Refining a nanobody against antibiotic biosynthesis monooxygenase

The target is an antibiotic biosynthesis monooxygenase from the Bacteroidota/Chlorobiota group, or possibly one domain of it. The site is mostly helical, bordered by loops and a little strand.

Target sequence: MPKPLIRIVTMTFRPECAAAFVQLFDSVSDRIRRSPGCRHLTLLRDVDHPARFTTYSVWDSQDHLDDYRATTLFETTWKETKSMFAEPPVATSYVVERSDGAITSNQPLAGT

Starting nanobody: QVQLVESGGGSVQAGGSLRLSCAASGYTGSILSYGWFRQAPGKEREGVAALATNGDYTYYADSVKGRFTVSLDNAKNTVYLQMNSLKPEDTALYYCAAVVPRRGSSGGTSFDYYWGQGTQVTVSA

Folding the sequences together gives this model.
Amino acid sequence: MPKPLIRIVTMTFRPECAAAFVQLFDSVSDRIRRSPGCRHLTLLRDVDHPARFTTYSVWDSQDHLDDYRATTLFETTWKETKSMFAEPPVATSYVVERSDGAITSNQPLAGT
Amino acid sequence: QVQLVESGGGSVQAGGSLRLSCAASGYTGSILSYGWFRQAPGKEREGVAALATNGDYTYYADSVKGRFTVSLDNAKNTVYLQMNSLKPEDTALYYCAAVVPRRGSSGGTSFDYYWGQGTQVTVSA
């Protein structure tokens, strides 16, 4: 059984752009979620910083994530997303080392 | 097209209060958020406050938290900035901005930004 890849991206937006980012996410999230190998996609908002968001996504493999990142969907979404940043994003990928449950559940992985 | 007109600027002594207004007109039904910005001479423009029109969040810069309050009257398409306990360092040209989904962008995949001309706030010691 291949280990899933967990991708965590934290983004800090200019404050006037936070609502626009949420709408952008809502407009594309179903299409992202239906990408080959995508198992899960969740958007989190920082409780202490209302313009800071984290995407938590789960992929069948690094290759599946790489294929998604090469799509026009990703390219156009990211171009718009980048234009709204206040700070550089932080993105990290993980494989599960230990867990007490299915990490493909609706429970987001906390933090980066 | 959205037009934004700020008003309510003026001169006040330190410790005083002012209320800024930003009236939006045109295709205002699609506005996602408003922001207040300020720029003092010789300084970069900085974001002061923002709110989402659906009520999901408000934002304040650390330098104004507890002193400034942003609010929205959706019926009048007018956003306000209540500025209390004003300090000389609050002296600036204050701008309103609005963020709108771009026309032809059903589902909101790109956005237009509209700016007012600004209103001057001067706080004397």

The structures, and every verdict on whether binding rises, falls or holds, are computed rather than measured. Numbering is sequential along each chain and follows no antibody scheme. Each variant is built on and compared with the working design, the best so far.

Q: Should we expect Gly35 to Lys, in CDR1, to leave binding intact, or change it?

A: Change it, much for the worse, by prediction. Gly35 just grazes target Glu16, and with lysine no reliable pose emerges. Opposite charges look attractive, but there is probably no room for a long side chain.

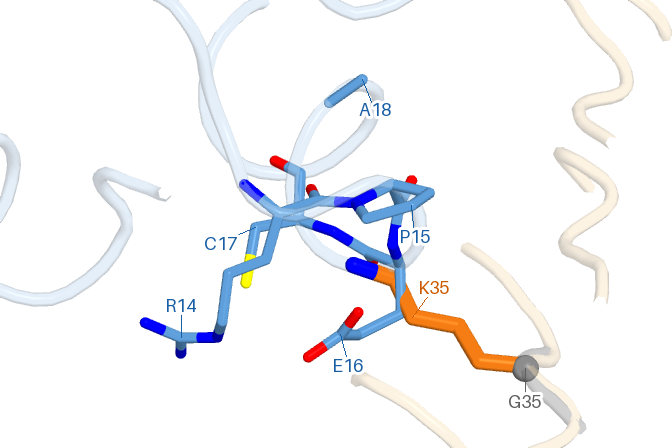
Gly35 (gray) to Lys (orange), overlaid on the earlier pose, with target Arg14 through Ala18 in blue. Dashes in these pictures mark polar contacts in a single prediction; the description keeps to bonds found in a majority of the models.

Q: How would Tyr113 to His, in CDR3, change the interaction?

A: It is predicted to strengthen it, and His113 joins the working design. Tyrosine rests against target Cys17, whereas histidine lightly brushes target Arg14, Cys17 and Met84. The smaller ring may fit more easily, though these contacts hardly explain the gain.

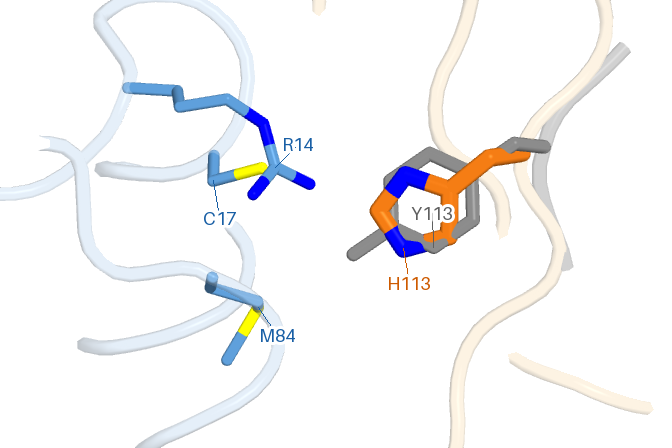
Tyr113 to His, with target Arg14, Cys17 and Met84.

Q: Assume Asp56 to Pro in CDR2 and Thr109 to Pro in CDR3 were introduced. Is binding predicted to drop?

A: Yes, steeply. Position 56 loses its faint touch on target Arg45, while Pro109 keeps target Leu24 and adds Ser27. Binder Gly107 loses its backbone hydrogen bond to that serine. Either proline could be constraining its loop unfavorably.

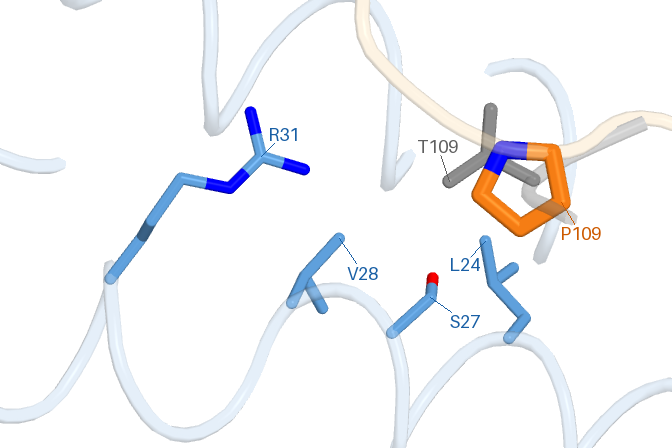
Thr109 to Pro, with target Leu24 and Ser27.

Q: Is binding impaired by Thr58 to Phe in CDR2 with Pro101 to Ser in CDR3?

A: No, it is predicted to be preserved, and the working design stands. Before and after, position 58 only skims target Pro50 and position 101 target Gln23, which may explain the tolerance.

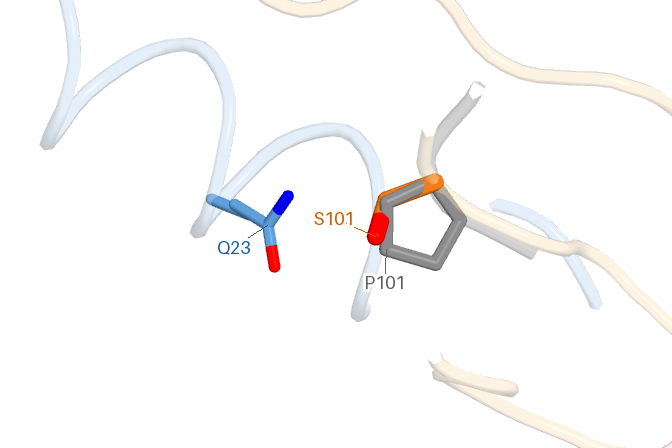
Pro101 to Ser, with target Gln23.

Q: What is your verdict on Gly35 to Arg with Tyr57 to Gln in CDR2: a help, a hindrance, or neither?

A: A severe predicted hindrance, leaving no dependable pose. Tyr57 normally hydrogen-bonds to the target's Pro15 backbone and lies against its Ala18, Ala19 and Pro50. Losing that ring may hurt, as may crowding position 35 again.

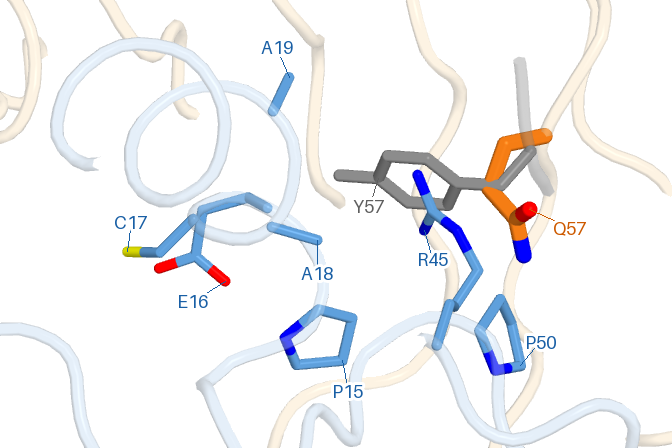
Tyr57 to Gln, overlaid on the earlier pose, with target Pro15, Ala18, Ala19 and Pro50.

Q: Should we expect Phe111 to Asn, in CDR3, to leave binding intact, or change it?

A: Expect a large change for the worse. Phe111 nestles among target Ala20, Gln23, Leu24, Glu80 and Met84, and with asparagine the nanobody cannot be placed with confidence. A small amide is presumably a poor cover for this largely nonpolar patch.

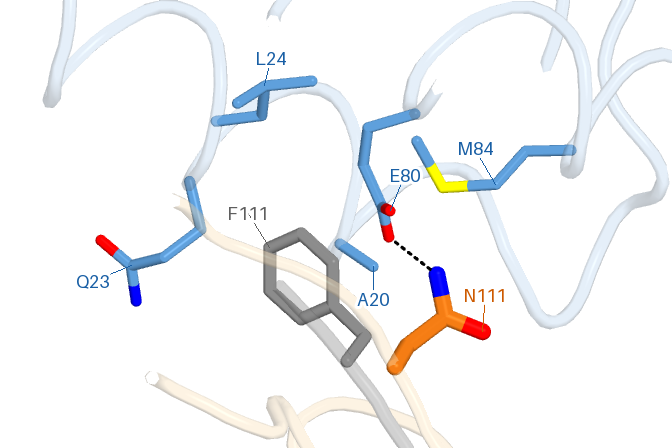
Phe111 to Asn, with target Ala20, Leu24 and Met84.

Q: How would Pro101 to Thr change the interaction?

A: By prediction, it likely wouldn't, so proline stays. Threonine turns a glancing contact with target Gln23 into a hydrogen bond, but binder Phe111 stops packing against that glutamine. A new hydrogen bond need not pay, since it competes with water.

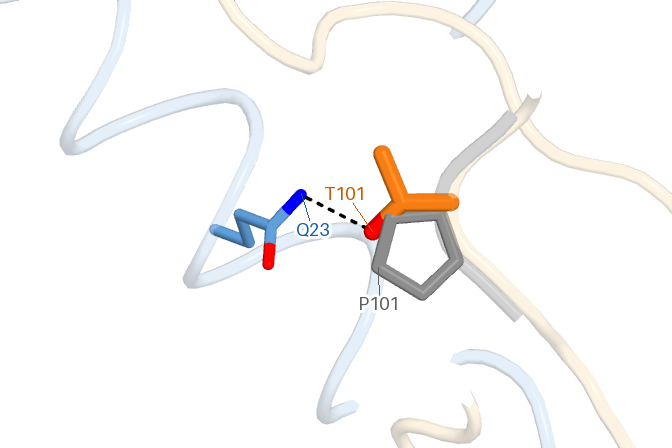
Pro101 to Thr, with target Gln23.

Q: Assume Val99 to His and His113 to Gln were introduced in CDR3. Is binding predicted to drop?

A: Yes, sharply. Val99 presses against target Glu16, whereas His99 only brushes it and its neighbors. Gln113 trades light contacts with target Arg14, Cys17 and Met84 for a faint touch on Glu16. Looser packing may be responsible, through either mutation.

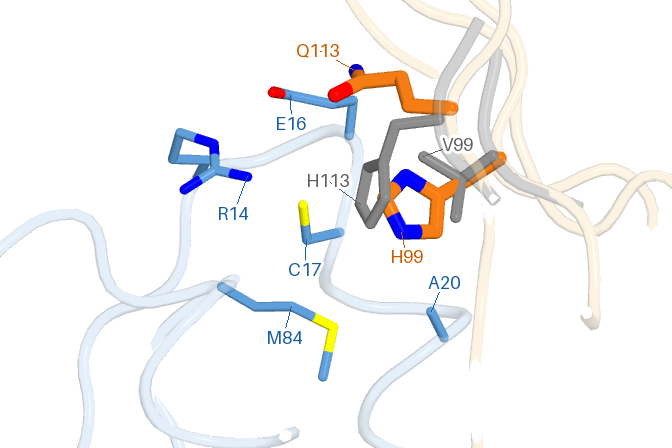
Val99 to His and His113 to Gln, with target Arg14, Glu16, Cys17 and Met84.

Q: Is binding impaired by Ser33 to Asp, in CDR1?

A: Yes, predicted binding is badly impaired. Serine hydrogen-bonds to the backbone of target Glu16. Aspartate bonds instead to the backbone of target Ala19 and Ala20 while sitting against Glu16, where its bulk and like charge are probably unwelcome.

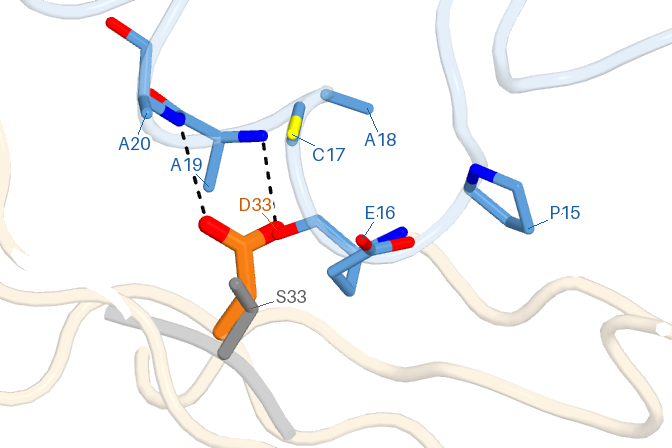
Ser33 to Asp, with target Glu16, Ala19 and Ala20.

Q: Is Tyr59 to Arg, in CDR2, a help, a hindrance, or neither?

A: A major hindrance, as modelled. Tyrosine lies against target Pro15, His49 and Pro50, but arginine keeps only the prolines. A flat aromatic side chain seems to suit these rings better than a flexible, charged one.

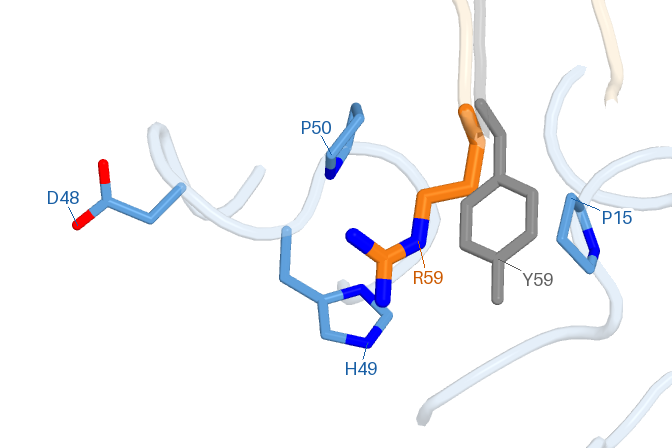
Tyr59 to Arg, with target Pro15, His49 and Pro50.

Q: Should we expect Ser33 to Val with Phe111 to Tyr to leave binding intact, or change it?

A: Expect it to be far worse, with no trustworthy pose. Valine lacks serine's hydroxyl for bonding to the target's Glu16 backbone, and tyrosine adds a polar group to the ring that meets target Leu24 and Met84. Their effects cannot be separated here.

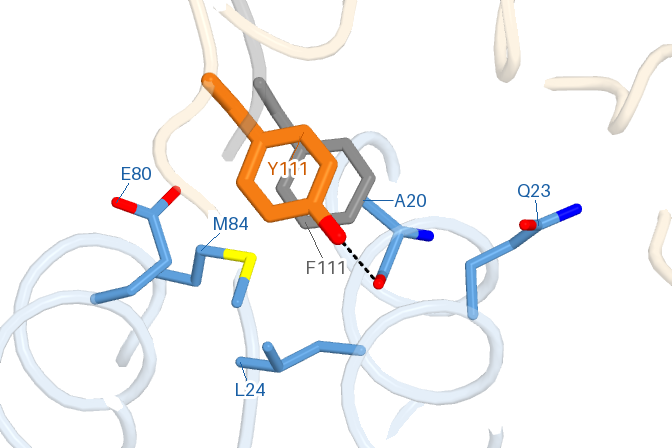
Phe111 to Tyr, with target Ala20, Leu24 and Met84.

Q: How would Ser33 to Asn change the interaction?

A: It is predicted to weaken it. Like aspartate, asparagine exchanges the bond to the target's Glu16 backbone for bonds at its Ala19 and Ala20. Since this side chain is neutral and the loss milder, both size and charge probably matter.

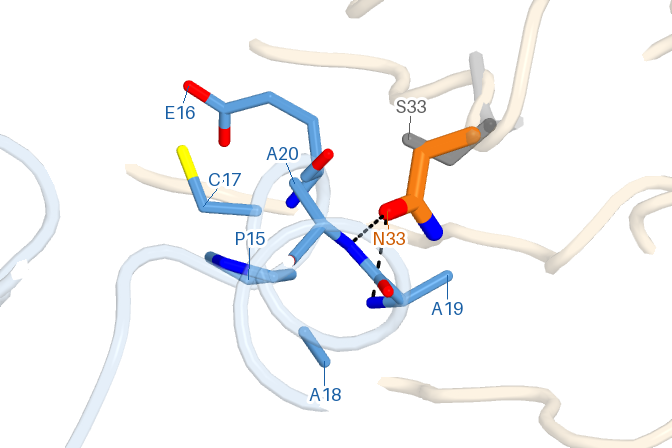
Ser33 to Asn, with target Glu16, Ala19 and Ala20.

Q: Assume Tyr34 to Arg in CDR1 and Thr58 to Ile were introduced. Is binding predicted to drop?

A: No, it is predicted to rise, and both enter the working design. Arg34 gives up tyrosine's slight touch on target Glu16, and Ile58 still only skims target Pro50. Binder Ala97 replaces binder Phe37 against Glu16, and binder His113 settles onto target Met84. The benefit may be indirect, and neither mutation can claim it alone.

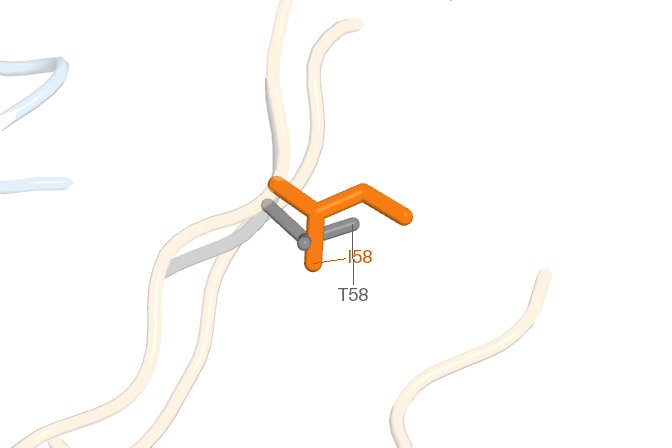
Thr58 to Ile, with no target residue near enough to draw.

Q: Is binding impaired by Ala50 to Asp with Tyr57 to His, both in CDR2?

A: Yes, the predicted damage is severe, and no convincing pose remains. Both original residues contact target Pro15. Aspartate could put a charge against that nonpolar ring, and histidine may be too short to keep tyrosine's hydrogen bond.

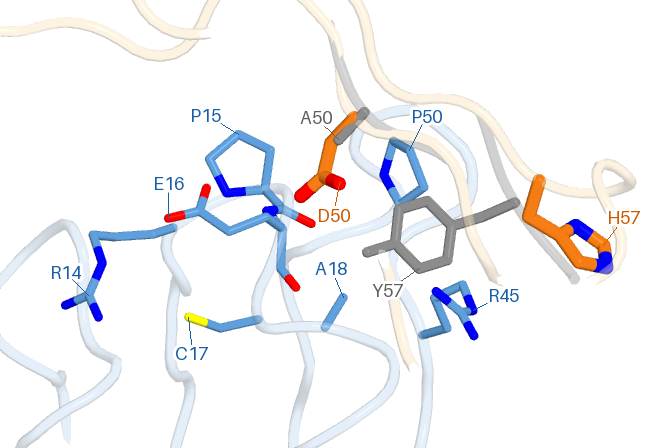
Ala50 to Asp and Tyr57 to His, overlaid on the earlier pose, with target Pro15, Ala18 and Pro50.

Q: Your verdict on Tyr57 to Lys: a help, a hindrance, or neither?

A: A predicted hindrance. Lysine merely grazes target Arg45, giving up the hydrogen bond to target Pro15 and the packing against target Ala18, Ala19 and Pro50. This spot appears to favor a ring tipped with a hydroxyl.

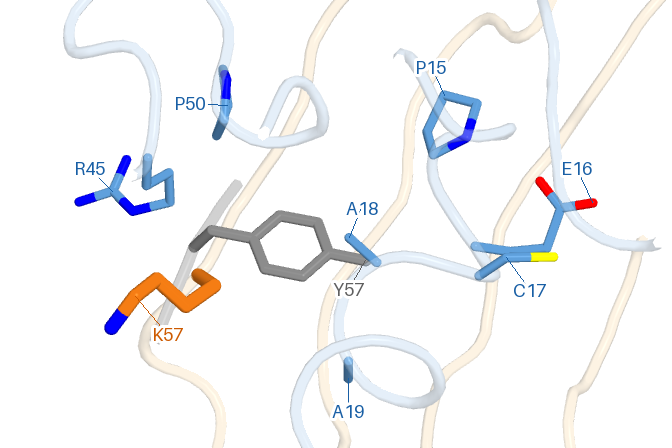
Tyr57 to Lys, with target Pro15, Ala18, Arg45 and Pro50.

Q: Should we expect Gly108 to Val, in CDR3, to leave binding intact, or change it?

A: Expect a change for the better, and Val108 is kept. Glycine's backbone hydrogen bond to target Gln23 gives way to packing against target Val28 and Thr76, plausibly burying more nonpolar surface. Binder Thr109 leaves target Leu24, but binder Ser106 gains a backbone hydrogen bond to target Arg31, and the nanobody's own framework Arg45 forms a salt bridge with target Glu16.

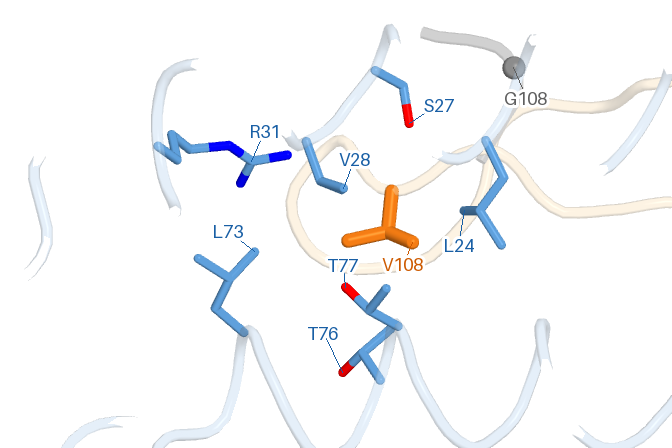
Gly108 to Val, with the old binder overlaid on the new pose, beside target Val28, Arg31 and Thr76.

The best design overall carries Tyr34 to Arg, Thr58 to Ile, Gly108 to Val and Tyr113 to His. It is predicted to bind far better than the start, through a confidently modelled interface.

Final nanobody: QVQLVESGGGSVQAGGSLRLSCAASGYTGSILSRGWFRQAPGKEREGVAALATNGDYIYYADSVKGRFTVSLDNAKNTVYLQMNSLKPEDTALYYCAAVVPRRGSSGVTSFDHYWGQGTQVTVSA

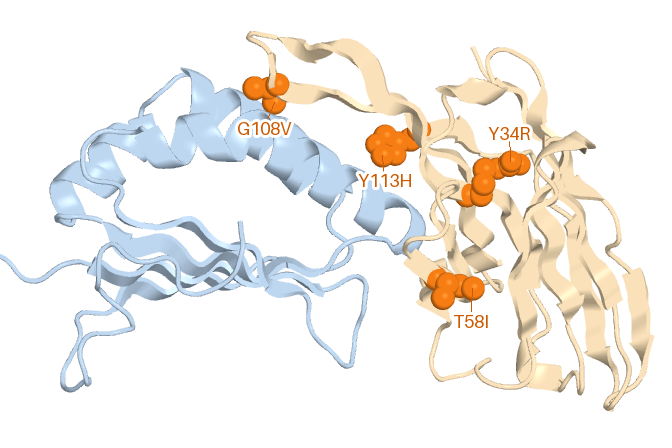
The final complex, with the target pale blue, the binder pale orange and the mutated side chains as orange spheres.

Around target Pro15 and Glu16, the predictions favor a binder that keeps small residues at Ser33 and Gly35 and aromatic rings at Tyr57 and Tyr59. Binder Ala50 and Val99 also pack here, though they are changed only in paired mutations. Along the target's helices, the predictions favor nonpolar binder residues at Phe111 and Val108, with histidine preferred to tyrosine at 113. Binder positions 58 and 101 are more forgiving.

They disfavor long side chains at binder position 35, larger or acidic ones at 33, and losing the ring at 57, 59 or 111. Prolines at 56 and 109 are also best avoided, at least together.